# Varying a minibinder against a Brevundimonas acyl-CoA thioesterase

The target is an acyl-CoA thioesterase from Brevundimonas aveniformis, possibly one domain of the full protein.

Target sequence: MTELRVRWGEVDGQEVVFNANYLMYADVAVTEFMRGNGIMDHCRDEFGHTFVVDAHLIFKGSARFDDVLDLSVRCEKIGTSSYVLKVEMRRDGEVLCVADMTYVRAVEGKAAALSEGFKARLGLGDT

The starting binder has 67 residues: GKEFSVRVKLSLEEALARIEKEKKEFEEKSGEDASAEEIDEYLSKKFNVQFLKILLKALEKAEKLRN

The two are predicted to dock like this:
Amino acid sequence: MTELRVRWGEVDGQEVVFNANYLMYADVAVTEFMRGNGIMDHCRDEFGHTFVVDAHLIFKGSARFDDVLDLSVRCEKIGTSSYVLKVEMRRDGEVLCVADMTYVRAVEGKAAALSEGFKARLGLGDT
Amino acid sequence: GKEFSVRVKLSLEEALARIEKEKKEFEEKSGEDASAEEIDEYLSKKFNVQFLKILLKALEKAEKLRN
């Protein structure tokens, strides 16, 4: 779980977050998830060379300037060369945005198996 | 607020086809001297930036239809 405070540069003239900034919030959340499970320390090159192939965002409410968002990530599925992360973005327990992201590892233009270390670390976020 | 969603999805086959096309274009520009690491770095950055641009455009369209 990561906390993020909404800043002036992220909001419109009515102090409402531009929806595109939720993509940045999802990126922050995923990065901190990968830091917390050790992928950033032990499998960083593998994490840096994955391809996003599916992104499904559901906008349920609006964040405003100075809101504190709680960002959470869980790994929903681990395949041979792919994995699915679900990001939830909450304010005081209210879900404002959900992002389901699917990543594929590819090497030289072909799908490549995730390492056993990478897969094991993805599973740590589920516990 | 009223819930809305945006999705951009490629099948695995579509994603790999795009990656292969970009790989061939990169190899034509840089010649055959590019290492596998240079190719993979280029492909991941370019593909993900293009995916993000598509997603942002889809979001913009969804916002206009909502209003």

The site centres on the target's strand from Thr50 to Phe59, flanked by helical Asn19, Ala20, Leu23 and His49 and a loop from Ala106 to Ala111. The binder pairs its own strand with this one and lays two helices alongside.

All structures and effects described here are computed, and none has been confirmed by experiment. Each candidate is compared with the reference, the best design up to that point.

## Leu16Phe, Glu41Asp, Phe51Leu and Leu52Val

This candidate is a far poorer predicted binder and is set aside. Phe16 reaches more of the target's loop, but binder position 51, which spanned the target's Val52 to Ala55, now reaches only Val52. Losing that broad aromatic cover may be costly, though no change is isolated.

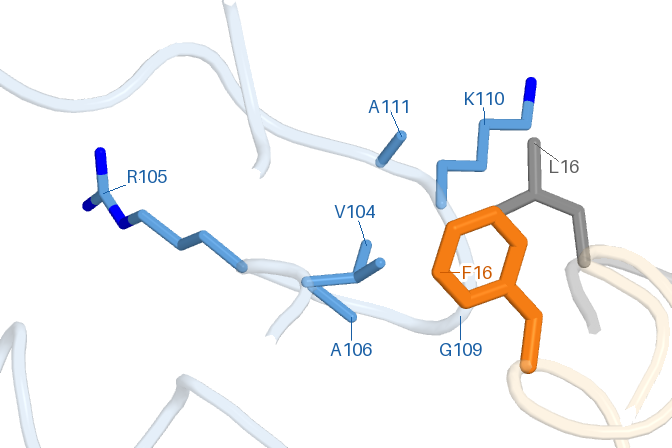
Leu16Phe beside the target's Val104 to Ala106 and Gly109 to Ala111, with the old side chain gray, the new one orange and target residues blue. In every panel, a dashed line is a polar contact in that particular model; the text counts only contacts that most of the models share.

## Ser44Val

Computed binding goes up, and Val44 enters the reference. Serine met the target's Phe51, while valine meets His49 as well. A branched nonpolar group probably suits these rings better than a small hydroxyl does.

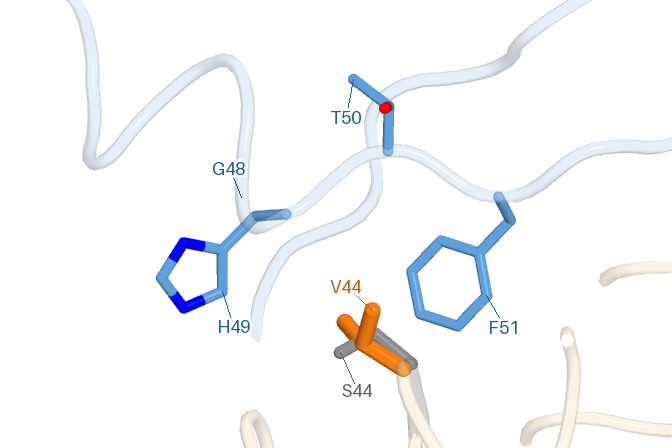
Ser44Val with the target's Gly48 to Phe51.

## Lys23Met

The change is predicted to be strongly deleterious and is dropped. The binder can no longer be placed reliably. Its Lys23 only grazed the target's Glu108, so although a positive charge near that acid may help, the contacts do not explain so large an effect.

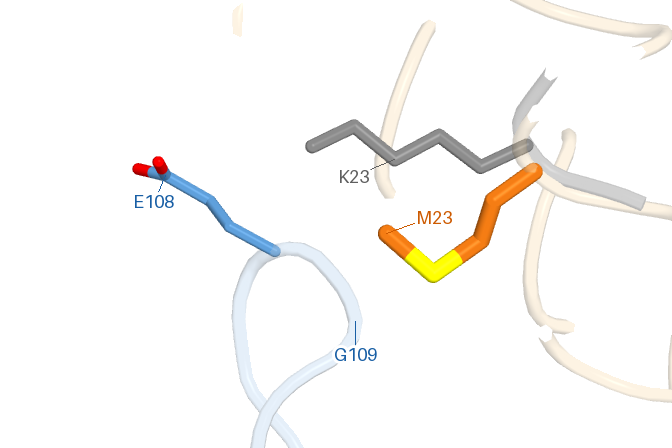
Lys23Met, overlaid on the earlier pose, near the target's Glu108 and Gly109.

## Leu55Thr

Computed binding goes down, so the binder keeps Leu55. Leucine lies against the target's Leu23, Ala55 and Leu57, whereas threonine retains only Leu23. A shorter, partly polar side chain seems a poor match for this hydrophobic patch.

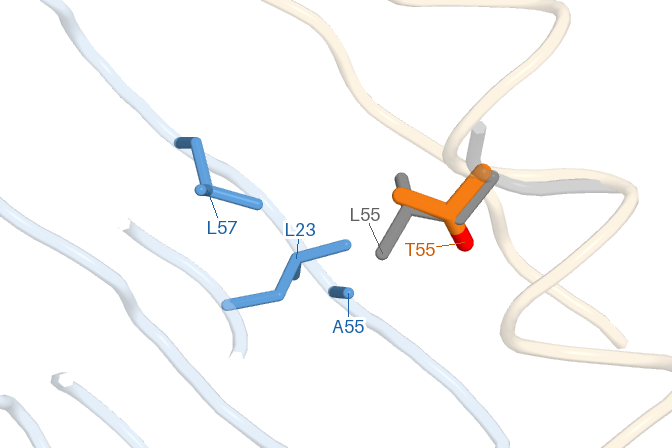
Leu55Thr with the target's Leu23, Ala55 and Leu57.

## Phe4Leu, Ser5Lys, Lys23Gln and Leu55Ser

Predicted binding falls sharply, and none of these is retained. The old residues at binder positions 4, 5 and 55 met the target's Phe59, Ile58 and hydrophobic patch respectively, but the new arrangement is too uncertain to interpret. Removing Lys23 and making position 55 polar both echo earlier losses, without showing which matters here.

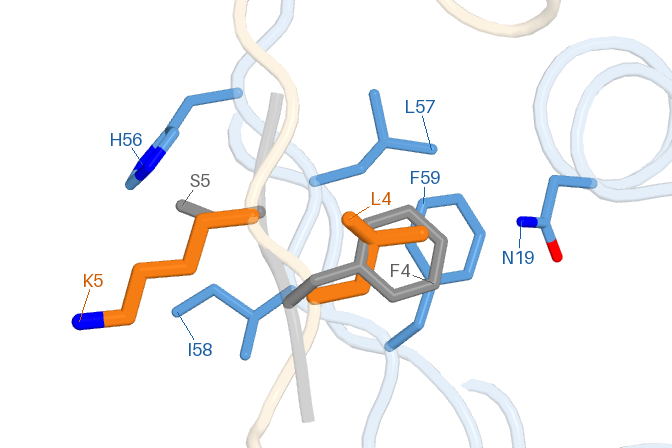
Phe4Leu and Ser5Lys near the target's Asn19 and His56 to Phe59.

## Leu59Ile

This change is predicted to be neutral, leaving the reference as it is. Both isomers touch the target's Asn19 and Phe59, and isoleucine trades Ala20 for Leu23. The nonpolar coverage appears roughly equivalent.

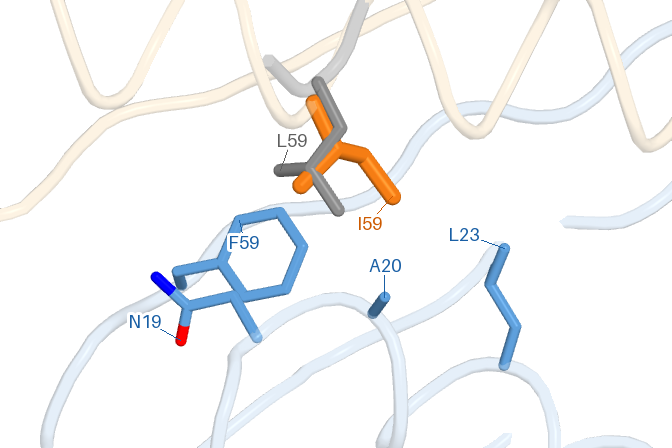
Leu59Ile among the target's Asn19, Ala20, Leu23 and Phe59.

## Asp40Asn

Computed binding holds steady, and Asp40 stays in the binder. Asparagine preserves the hydrogen bond to the backbone of the target's Glu108 but gives up close packing with that residue and His49. The negative charge seems dispensable.

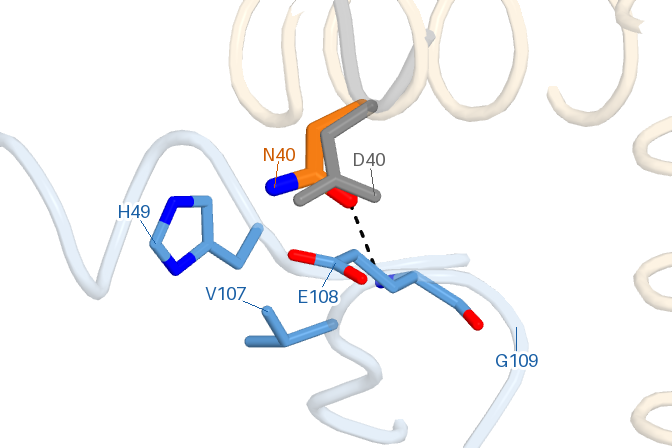
Asp40Asn near the target's His49 and Val107 to Gly109.

## Leu59Ser

The candidate is a poorer predicted binder and goes no further. Serine loses the target's Asn19 and Ala20 and scarcely reaches Phe59, while binder Leu55 loses contact with the target's Leu57. Given that isoleucine is tolerated, position 59 probably needs nonpolar bulk.

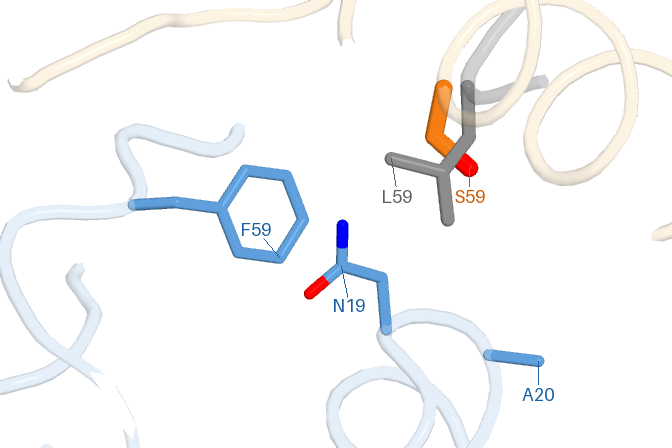
Leu59Ser with the target's Asn19, Ala20 and Phe59.

## Lys9Arg, Leu10Ile, Leu16Met and Leu43Phe

Together these are predicted to be strongly deleterious, and the reference stands. Arg9 gains a salt bridge to the target's Asp54, Ile10 adds packing with Val53, and Met16 shifts toward Phe51, Ala106 and Gly109. However, binder position 43 loses the target's Phe51, and binder Asp40 loses its hydrogen bond to Glu108. The larger ring at 43 may not fit, but the blame cannot be assigned.

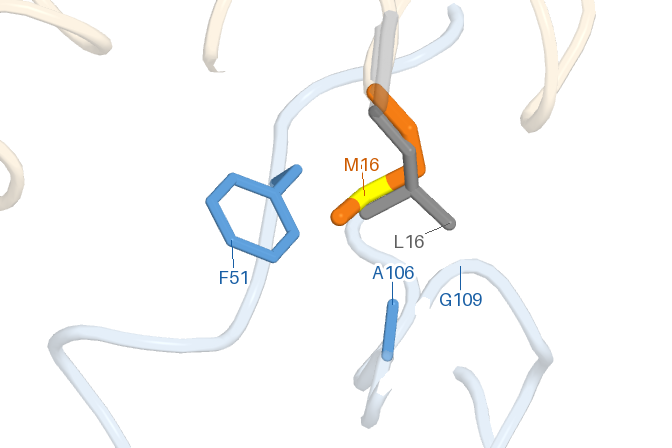
Leu16Met, with the old binder overlaid on the new pose, near the target's Phe51, Ala106 and Gly109.

## Leu43Val and Leu59Ile

The pair is predicted to be beneficial, and both changes are carried forward. Val43 maintains contact with the target's Phe51, Ile59 again exchanges Ala20 for Leu23, and binder Glu63 gains a hydrogen bond to the backbone of the target's Asn19. Since Leu59Ile alone was neutral, the gain probably involves the smaller Val43, by itself or in combination.

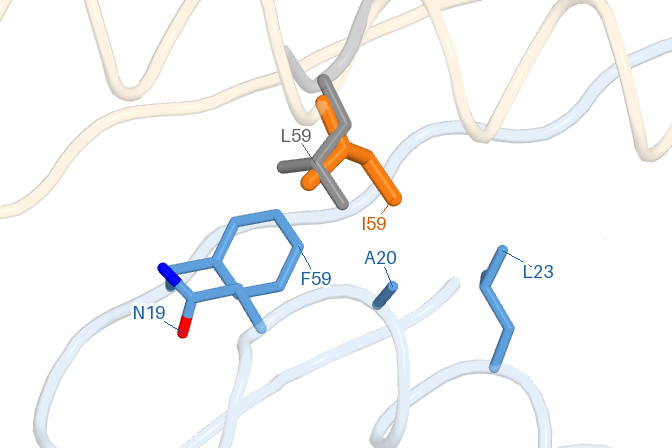
Leu59Ile alongside the target's Asn19, Ala20, Leu23 and Phe59.

## Ser5Ala, Glu22Leu, Asp40Gln and Leu55Val

This is a better predicted binder and becomes the reference. Gln40 rests against the target's His49 and hydrogen-bonds to the backbone of Ala106 as well as Glu108, while removing a negative charge near the latter. That is a plausible benefit, though Asp40Asn suggests that neutralizing the charge is not enough.

Ala5 still meets the target's Ile58, and position 22 has no lasting target contact before or after. Val55 keeps the target's Leu23 and Ala55 but loses Leu57. No single change can take the credit.

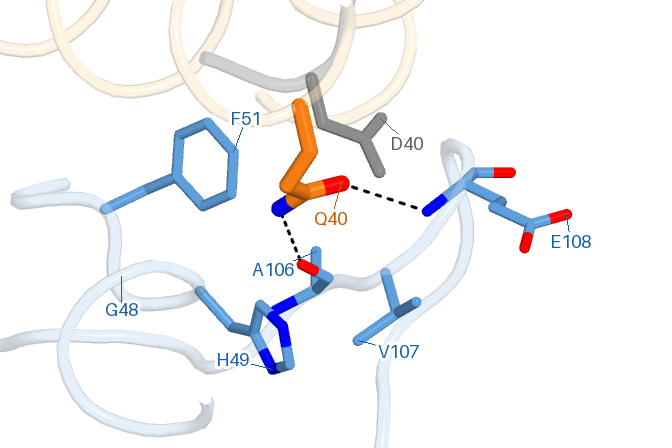
Asp40Gln near the target's Gly48, His49, Phe51 and Ala106 to Glu108.

## Phe4Tyr and Glu63Gln

Computed binding is essentially unchanged, and neither is adopted. Tyr4 preserves the contacts with the target's Phe59 and replaces packing against Asn19 with a hydrogen bond. Gln63 bonds to the Asn19 backbone as glutamate did, so the pair largely conserves the interface.

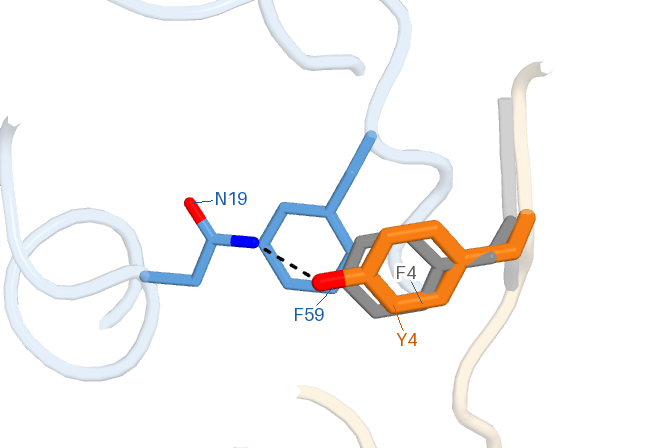
Phe4Tyr with the target's Asn19 and Phe59.

## Leu56Lys

The predicted effect is neutral, and the binder retains Leu56. Leucine sits against the target's Ala20 and Leu23, which lysine only brushes. This packing apparently contributes little, perhaps because it lies at the rim of the interface.

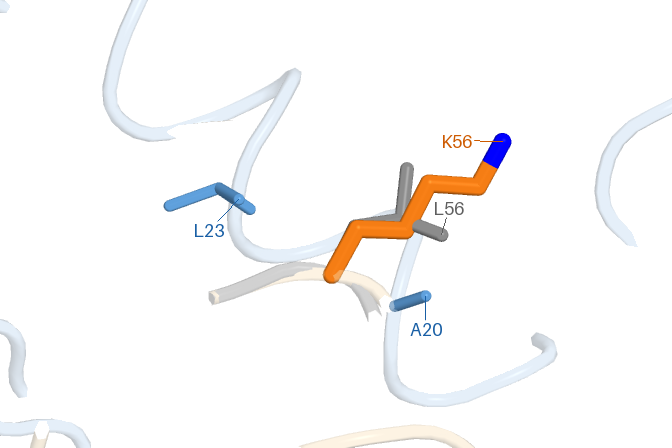
Leu56Lys with the target's Ala20 and Leu23.

## Arg7Leu

Here computed binding goes down, so Arg7 remains. Leucine still touches the target's His56 but cannot form arginine's salt bridge with Asp54, and binder positions 4, 6 and 52 also shed contacts. The missing charge pair is the likeliest cause.

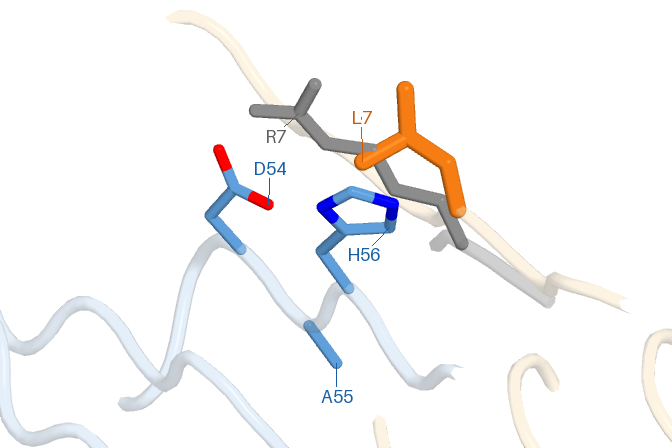
Arg7Leu beside the target's Asp54, Ala55 and His56.

## Phe4Val

The candidate is predicted to bind about as well as the reference and does not replace it. Valine loses the target's Asn19 but retains both packing and backbone hydrogen bonding with Phe59. An aromatic ring seems unnecessary at binder position 4.

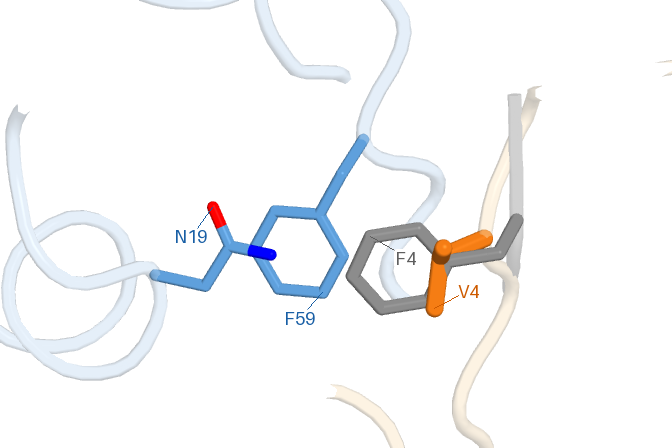
Phe4Val next to the target's Asn19 and Phe59.

## Phe4Trp, Phe47Leu, Leu56Met and Ile59Asn

These changes give a much poorer predicted binder and are discarded. No dependable binding geometry emerges. Binder Phe47 had covered the target's Phe51 and Val53, and Ile59 had met Asn19, Ala20 and Phe59. A polar residue at 59 recalls the loss with serine, but any of the changes could contribute.

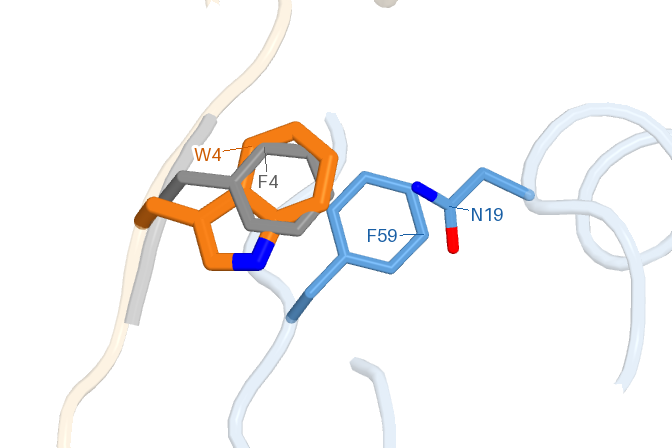
Phe4Trp near the target's Asn19 and Phe59.

## Gln40Pro

Proline is predicted to be deleterious, and the binder keeps Gln40. The hydrogen bonds to the target's Ala106 and Glu108 disappear, leaving slight contact with His49. Binder Val43 and Phe47 lose the target's Phe51 and Val53 respectively, and a new salt bridge from binder Glu41 to the target's Arg44 does not compensate. Proline probably both removes an anchor and shifts the helix.

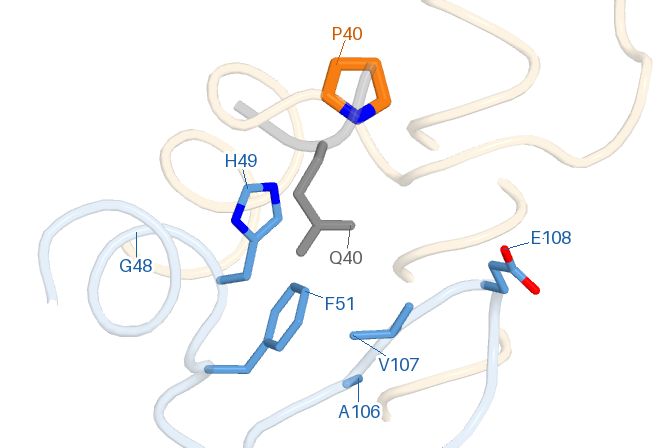
Gln40Pro near the target's Gly48, His49, Phe51 and Ala106 to Glu108.

## Val6Ala, Arg7Ala, Leu10Gln and Asn48Asp

Computed binding drops steeply, and the reference is unchanged. The complex is too uncertain for new contacts to be read. Binder positions 6 and 10 paired with the target's strand, Arg7 bridged to Asp54, and Asn48 bonded to the backbone of Thr50 and Val52. Aspartate lacks that amide donor and alanine lacks the charge, but their effects cannot be separated.

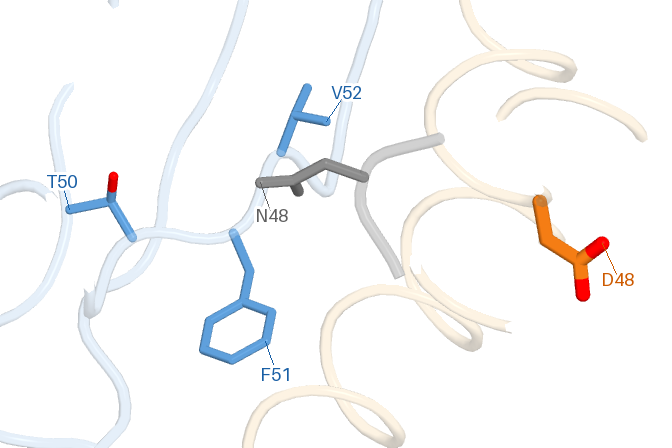
Asn48Asp, overlaid on the earlier pose, beside the target's Thr50, Phe51 and Val52.

## The resulting design

The best design carries Ser5Ala, Glu22Leu, Asp40Gln, Leu43Val, Ser44Val, Leu55Val and Leu59Ile. It is a far better predicted binder than the start, with a confidently modelled interface.

Final sequence: GKEFAVRVKLSLEEALARIEKLKKEFEEKSGEDASAEEIQEYVVKKFNVQFLKIVLKAIEKAEKLRN

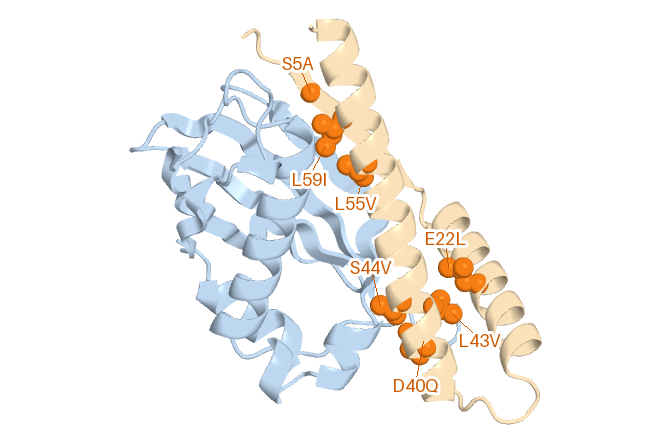
The whole final complex, with the target pale blue, the binder pale orange and side chains that differ from the start as orange spheres.

## What this target wants

The predictions favor a binder strand whose positions 4, 6, 8 and 10 pair with the backbone of the target's Phe59, Leu57, Ala55 and Val53, with Arg7 opposite the target's Asp54.

They also favor nonpolar cover for the target's Phe51 from binder Val43 and Val44, and aliphatic side chains at binder positions 55 and 59, facing the target's Leu23 and Phe59. Binder Gln40 supplies hydrogen bonds to the loop backbone. The binder's Phe47, Asn48 and Phe51 look worth keeping, though each was changed only in combination.

Binder position 4 tolerates valine, and 56 tolerates lysine. The predictions argue against small polar residues at 55 or 59, proline at 40, and replacing Arg7 or Lys23 with uncharged side chains.